Side-chain substitutions in a nanobody against an Anaeromyxobacter HPF/RaiA protein

How does a binder grip a surface that mixes charge, hydrophobic side chains and exposed backbone? The site on this target, an HPF/RaiA family ribosome-associated protein from Anaeromyxobacter, consists of strands, a glycine-rich loop and an arginine from a helix. Any polar group buried there gives up water and needs a partner in return, while nonpolar groups must fit the available space. All structures and binding effects described here come from computation, not experiment.

Target sequence: MHIDVRTRGFSITPGLRDAIERRLSFALDRYEQRIAGVRVVVGDLNGPRGGEDKSCRVEVRLRGARTVRATALDSDAYTAIGAAAHRAGRAVGRTLQRERATMLELLWLARSLSRSPSAA

Starting nanobody sequence: QVQLVESGGGLVQPGGSLRLSCAASRSLSDFFYVGWYRQAPGKERESVASHENDQPPKYADSVKGRFTISRDNAKNTVYLQMNSLKPEDTAVYYCTTVLNDGLTRSWGQGTQVTVSS

The two are predicted to dock like this:
Amino acid sequence: MHIDVRTRGFSITPGLRDAIERRLSFALDRYEQRIAGVRVVVGDLNGPRGGEDKSCRVEVRLRGARTVRATALDSDAYTAIGAAAHRAGRAVGRTLQRERATMLELLWLARSLSRSPSAA
Amino acid sequence: QVQLVESGGGLVQPGGSLRLSCAASRSLSDFFYVGWYRQAPGKERESVASHENDQPPKYADSVKGRFTISRDNAKNTVYLQMNSLKPEDTAVYYCTTVLNDGLTRSWGQGTQVTVSS
């Protein structure tokens, strides 16, 4: 799975990159066949010390051009990353579930419309 | 691009209550995060209460059980209900928001809260 990692307002370290990749893989690997790409932006909003000033935005581009987004804010960058990854995984799962449910409803309708009422 | 105007501050005795309001110049649905910070004289600004979309509110330990953050989407207004106020709650209180892009933070001008006999 290709993950494009960007930072804003601080330098990315190997440790931070590894944490991002592990958290996103844990949240998204089960959907890998449906994912075209992942972008992660970690930002420092220059808030007061002890404030919630680290943001993480995850964008998951699905095959078929739909994009799922999740964002989290925390005083700790690793916590913001974990929360955003978790939310992204849940949001992808819900999106794919809705698409499957819609497809099944359309298939059922097609079968129902092809039946002849007079044959009953 | 975002304007935030706080109101509702004032002088109150210990044990009293105040409700702060933060009127936003745009729909609250444009923010994934709303929050309240405070700054006492000679101290750094600190987080008091916050709310991310679809998550439970968070509170500083010093205010848990006494303060409640809430929203009125029809009025584009965020509230901070402050009960059982103490002298150590004396500060300028600031409203803050982050847009859904996760990168654009805005601050209000602040409203003074003074808790004194």

Numbering runs sequentially along each chain and follows no antibody scheme. Each mutant is made from, and compared with, the parent sequence, meaning the best design so far.

1. E52Y alters the binder's Glu52, in CDR2, which forms a salt bridge with target Arg87 and a hydrogen bond to the backbone of target Leu73. The substitution seems to diminish predicted affinity sharply, and it is discarded. The mutant cannot be placed reliably on the target, so its contacts are unknown. A bulky, neutral ring is probably a poor substitute for a carboxylate facing an arginine.

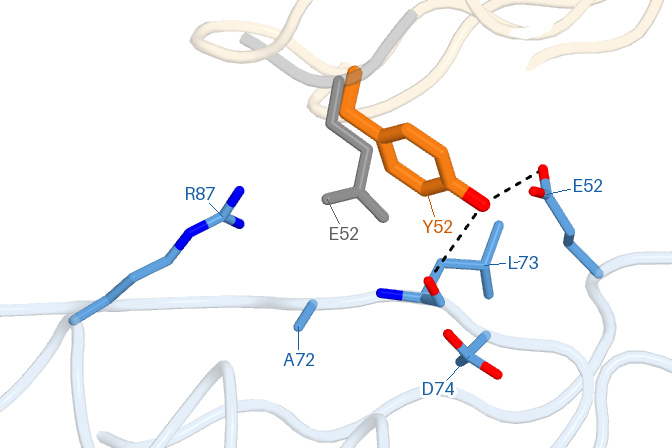
E52Y near target Glu52, Leu73 and Arg87, with the old side chain gray, the new one orange and target residues blue. Only one of the repeated predictions is pictured each time, with dashes for its possible hydrogen bonds; the text follows the consensus of the predictions, so the two can differ.

2. R105H replaces the CDR3 arginine that hydrogen bonds to the backbone of the target's own Glu52, a loop residue. When binding is modelled, the result is a large loss relative to the parent sequence, and arginine stays. No dependable complex emerges. Histidine is shorter and mostly uncharged, so it may be unable to reach and hold that backbone.

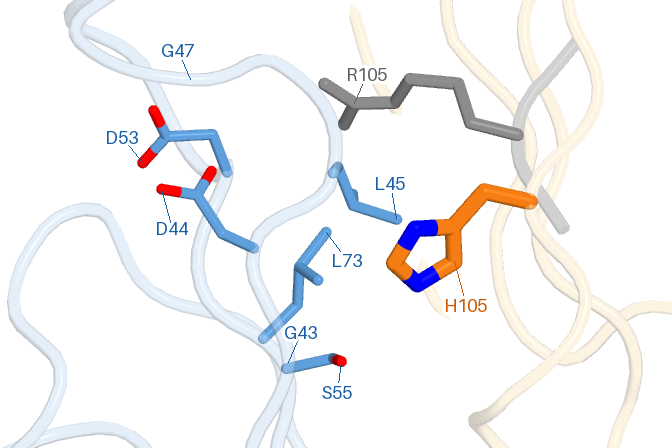
R105H with target Leu45, Gly47, Asp53 and Leu73.

3. E52M puts a flexible, nonpolar chain in place of the binder glutamate that engages target Arg87 and Leu73. The interface is predicted to bind worse, and the mutant is set aside. Methionine rests against Leu73 but makes neither the salt bridge nor the hydrogen bond. Hydrophobic contact apparently cannot repay those losses.

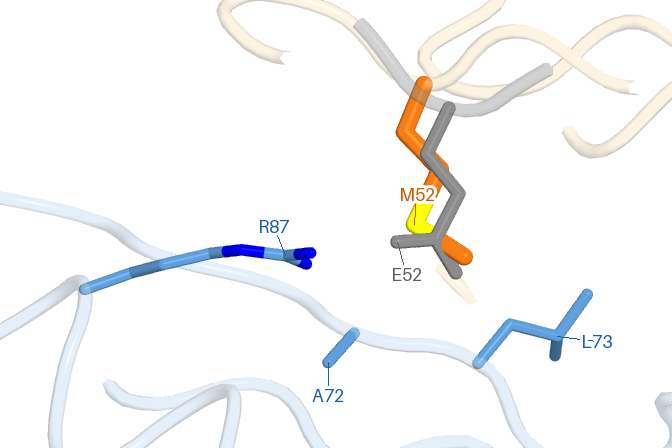
E52M beside target Ala72, Leu73 and Arg87.

4. L103E introduces a charge in CDR3, where leucine lies against target Arg8 and Val41. The computed verdict is neutral, so leucine remains. Glutamate still touches Arg8 and forms salt bridges with target Arg8 and Arg57, but leaves Val41. The new ion pairs may only just offset the lost nonpolar contact and the cost of taking a carboxylate out of water.

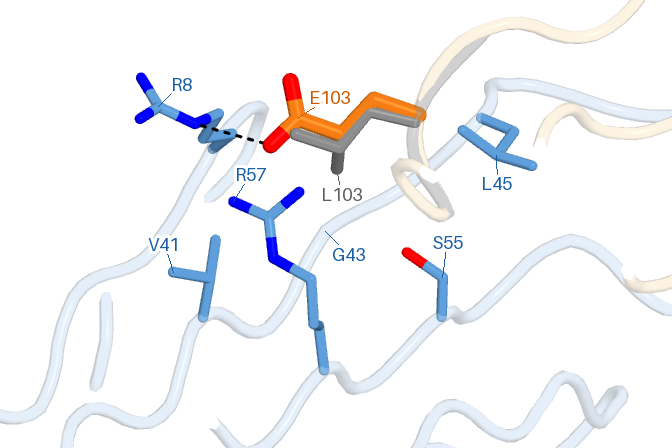
L103E among target Arg8, Val41 and Arg57.

5. E52V swaps the binder's partner for target Arg87 and the Leu73 backbone for a short, branched residue. Once it is introduced, the nanobody is expected to be a much weaker binder, and the change is rejected. The model finds no convincing binding arrangement. Valine has neither the reach nor the polar atoms of glutamate, which plausibly leaves both partners unserved.

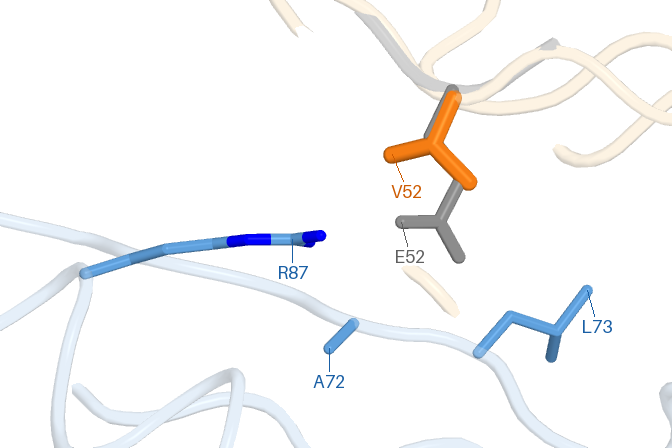
E52V laid onto the parent's pose, with target Ala72, Leu73 and Arg87.

6. F32H changes a CDR1 phenylalanine that lies along target strand residues Thr71, Ala72 and Leu73. The predicted consequence for complex formation is a gain, and this mutant becomes the parent sequence. Histidine keeps the Thr71 contact and adds a hydrogen bond to that residue's backbone, while binder Val98 now meets target Leu73. A smaller polar ring may satisfy the strand backbone while letting neighboring residues settle closer.

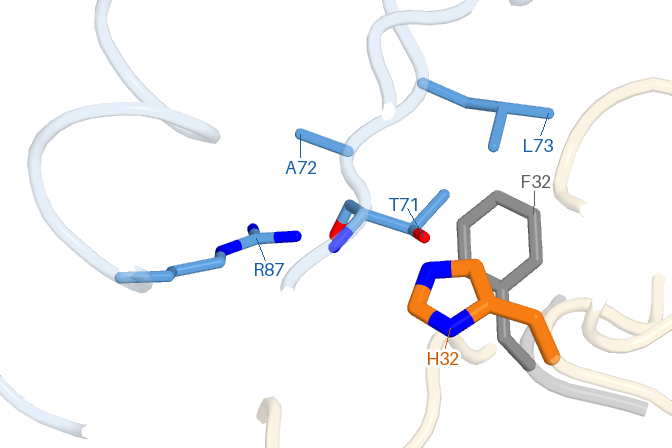
F32H alongside target Thr71, Ala72 and Leu73.

7. G102Y adds a large side chain to a CDR3 glycine whose backbone hydrogen bonds to target Ser55. This appears to reduce predicted affinity greatly, so glycine is retained. No trustworthy pose is obtained. Where the main chain runs this close to the target, there may be no room for a ring, or the loop may need a conformation that only glycine adopts easily.

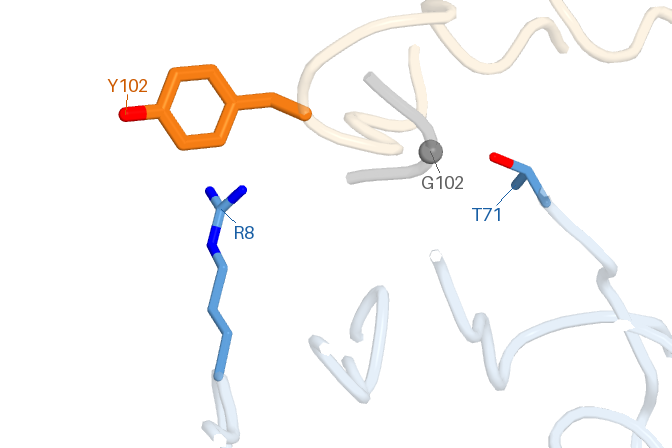
G102Y superimposed on the parent's pose, with target Arg8 and Thr71.

8. S50W enlarges a CDR2 serine that hydrogen bonds to target Glu52. Modelled binding shows a gain over the parent sequence, and the substitution is carried forward with F32H. Tryptophan trades the hydrogen bond for packing against the same glutamate, and binder Lys58 now sits near the like-charged target Arg87. The broad indole probably covers enough of the target loop to outweigh both drawbacks.

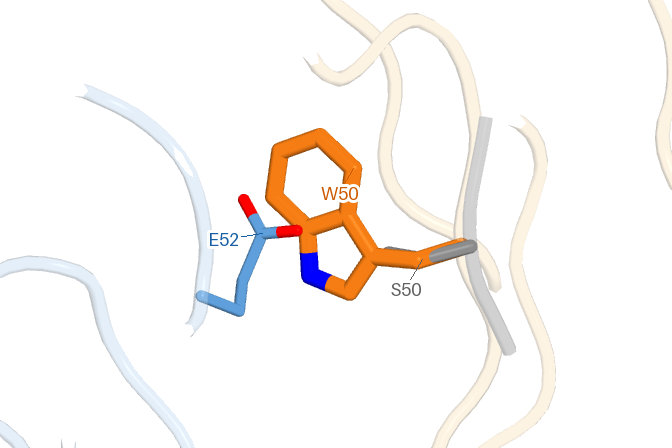
S50W next to target Glu52.

9. L103F places an aromatic ring where the CDR3 leucine contacts target Arg8 and Val41. The interface is computed to bind better, and the substitution joins the parent sequence. Phenylalanine keeps both contacts and spreads onto target Gly43, Leu45, Ser55 and Arg57, although binder Tyr37 loses touch with target Pro48. Glycine has no side chain, so Gly43 likely leaves a hollow that a flat ring fills better than leucine does.

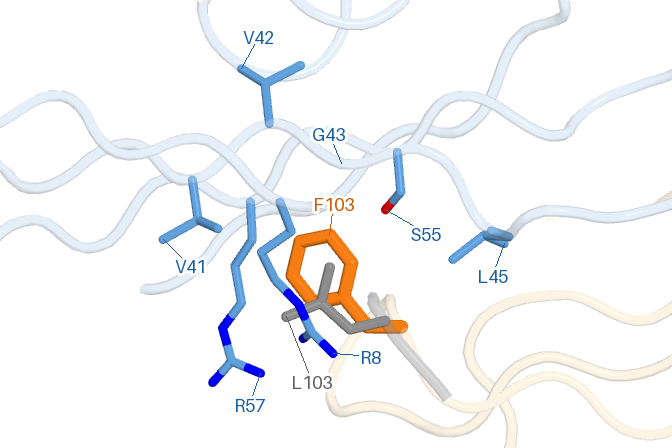
L103F with target Arg8, Val41, Gly43, Leu45, Ser55 and Arg57.

10. D101E lengthens by one methylene a CDR3 aspartate whose backbone hydrogen bonds to target Arg57. The prediction is a severe loss, and aspartate is kept. The complex can no longer be modelled with confidence. The parent's contact does not explain this, since glutamate offers the same backbone and charge. Perhaps the shorter side chain helps shape the loop.

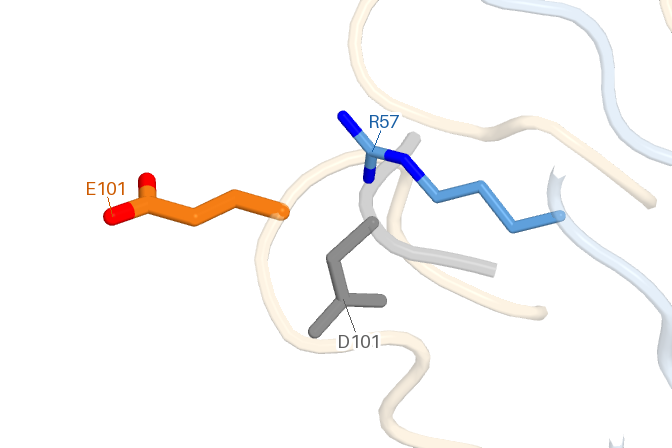
D101E overlaid on the parent's pose, beside target Arg57.

11. F103T shrinks the binder residue that spans the target patch from Arg8 and Val41 across to Leu45 and Arg57. The nanobody becomes a weaker binder in the model, so phenylalanine stays. Threonine reaches only Arg8. Binder Tyr37 regains target Pro48, but binder Glu52 stops packing against target Ala72 and Leu73. Threonine presumably leaves the patch uncovered, without the salt bridges that glutamate offered in compensation.

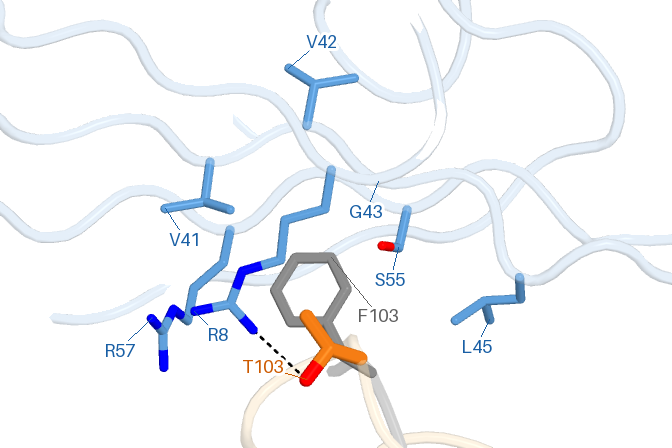
F103T facing target Arg8, Val41, Gly43 and Leu45.

12. R105P replaces the CDR3 arginine, which in this parent rests on target Leu45 as well as bonding to the backbone of target Glu52. The predicted effect on complex formation is a large loss, and the mutant is dropped. Its position on the target is uncertain. Proline cannot donate a hydrogen bond, and its ring may also distort the end of CDR3.

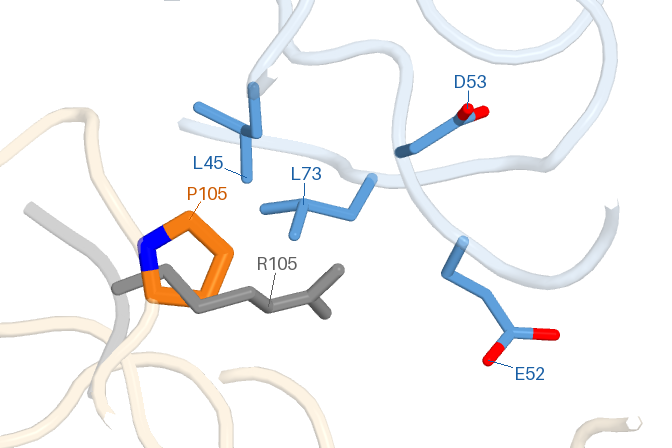
R105P placed on the parent's pose, with target Leu45, Glu52, Asp53 and Leu73.

13. F103W tests a larger ring in place of the phenylalanine covering target Arg8, Val41, Gly43, Leu45, Ser55 and Arg57. It seems to leave predicted affinity intact, and the parent sequence is unchanged. Tryptophan picks up target Val42, gives up Arg57 and retains the rest. The patch evidently accepts either aromatic residue, with the extra bulk shifting the contact more than improving it.

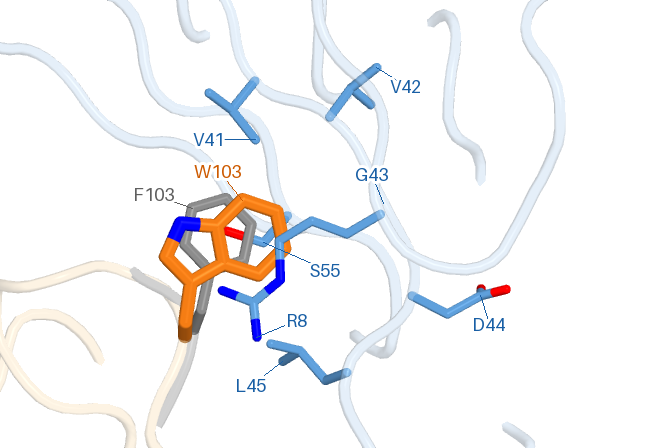
F103W over target Arg8, Val41, Val42, Gly43, Leu45 and Ser55.

14. H32Y replaces the CDR1 histidine that touches target Thr71 and bonds to its backbone. Computed binding falls far below that of the parent sequence, so histidine is retained. Tyrosine preserves both interactions, touches target Leu73 and even hydrogen bonds to target Arg87, but binder Glu52 loses its packing against target Ala72 and Leu73. The longer ring may crowd that neighborhood, though the contacts hardly account for so large a drop.

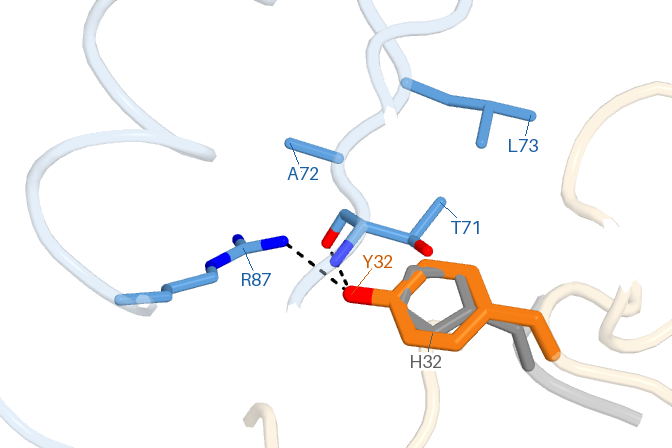
H32Y near target Thr71, Ala72, Leu73 and Arg87.

15. E52Q removes the charge, while keeping the shape, of the binder glutamate that now packs against target Ala72 and Leu73, bonds to the Leu73 backbone and pairs with Arg87. The interface is expected to bind worse, and glutamate stays. Glutamine keeps the Leu73 interactions but loses Ala72 and the salt bridge. Binder Asp54 pairs with Arg87 instead, binder Lys58 moves away from that arginine, and binder Tyr37 regains target Pro48. Meanwhile, binder His32 loses its hydrogen bond and binder Gln55 its packing on Arg87. Since every neutral replacement tried here fares worse, the charge at this exact position probably matters.

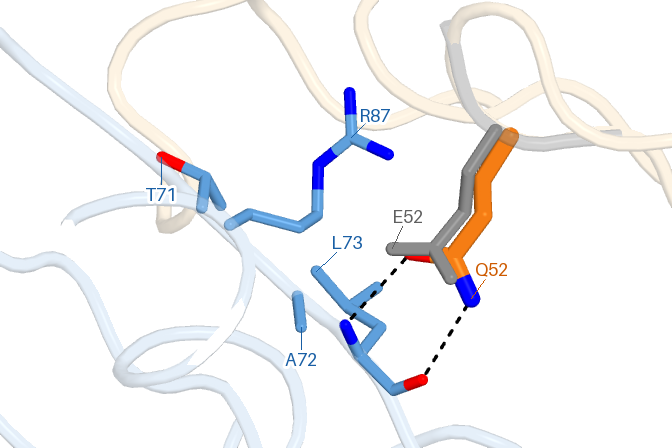
E52Q with target Thr71, Ala72, Leu73 and Arg87.

16. R105K keeps a positive charge at the CDR3 position that contacts target Leu45 and the backbone of target Glu52. The modelled verdict is a heavy loss, and arginine is kept. Lysine still lies against Leu45 but misses the hydrogen bond, and binder Glu52 no longer packs against target Ala72 and Leu73. Together with the histidine and proline mutants, this suggests that the loop needs the reach and hydrogen-bonding geometry of arginine's guanidinium group.

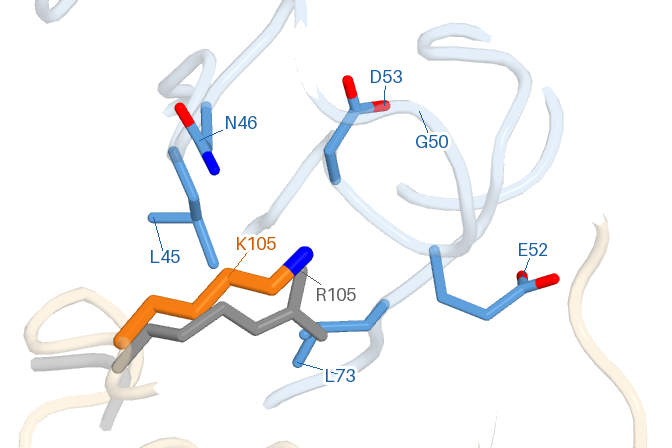
R105K among target Leu45, Gly50, Glu52 and Asp53.

The best design overall is F32H/S50W/L103F, which is predicted to bind far better than the starting nanobody and has a confidently modelled interface.

Final nanobody sequence: QVQLVESGGGLVQPGGSLRLSCAASRSLSDFHYVGWYRQAPGKERESVAWHENDQPPKYADSVKGRFTISRDNAKNTVYLQMNSLKPEDTAVYYCTTVLNDGFTRSWGQGTQVTVSS

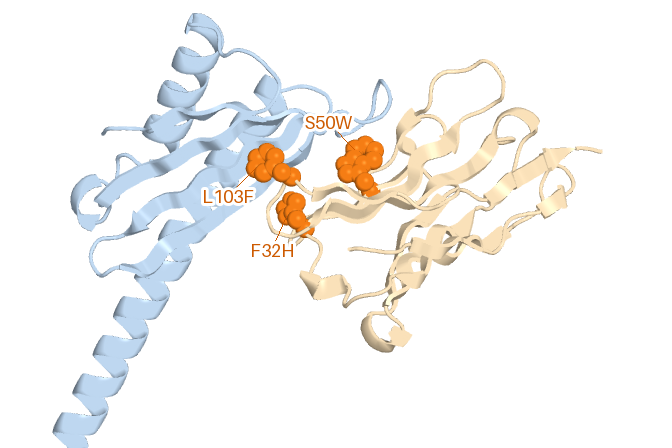
The whole final complex, with the target pale blue, the binder pale orange and the side chains changed by F32H/S50W/L103F as orange spheres.

For this target, the predictions favor two charged anchors on the binder: Glu52, facing target Arg87 and the Leu73 backbone, and Arg105, reaching the backbone of target Glu52. Around them, they favor a compact polar ring, histidine, at binder position 32 against target Thr71, and a broad tryptophan at position 50 against target Glu52. Binder position 103 does best with phenylalanine or tryptophan over the patch around target Val41, Gly43 and Leu45. Binder Asp101 and Gly102, whose backbones bond to target Arg57 and Ser55, are best left alone.

The predictions argue against a neutral residue at binder position 52, tyrosine at 32 or 102, and a small side chain at 103. They also warn against assuming that a conservative substitution is safe, since D101E and R105K preserve charge yet are among the most damaging in the models.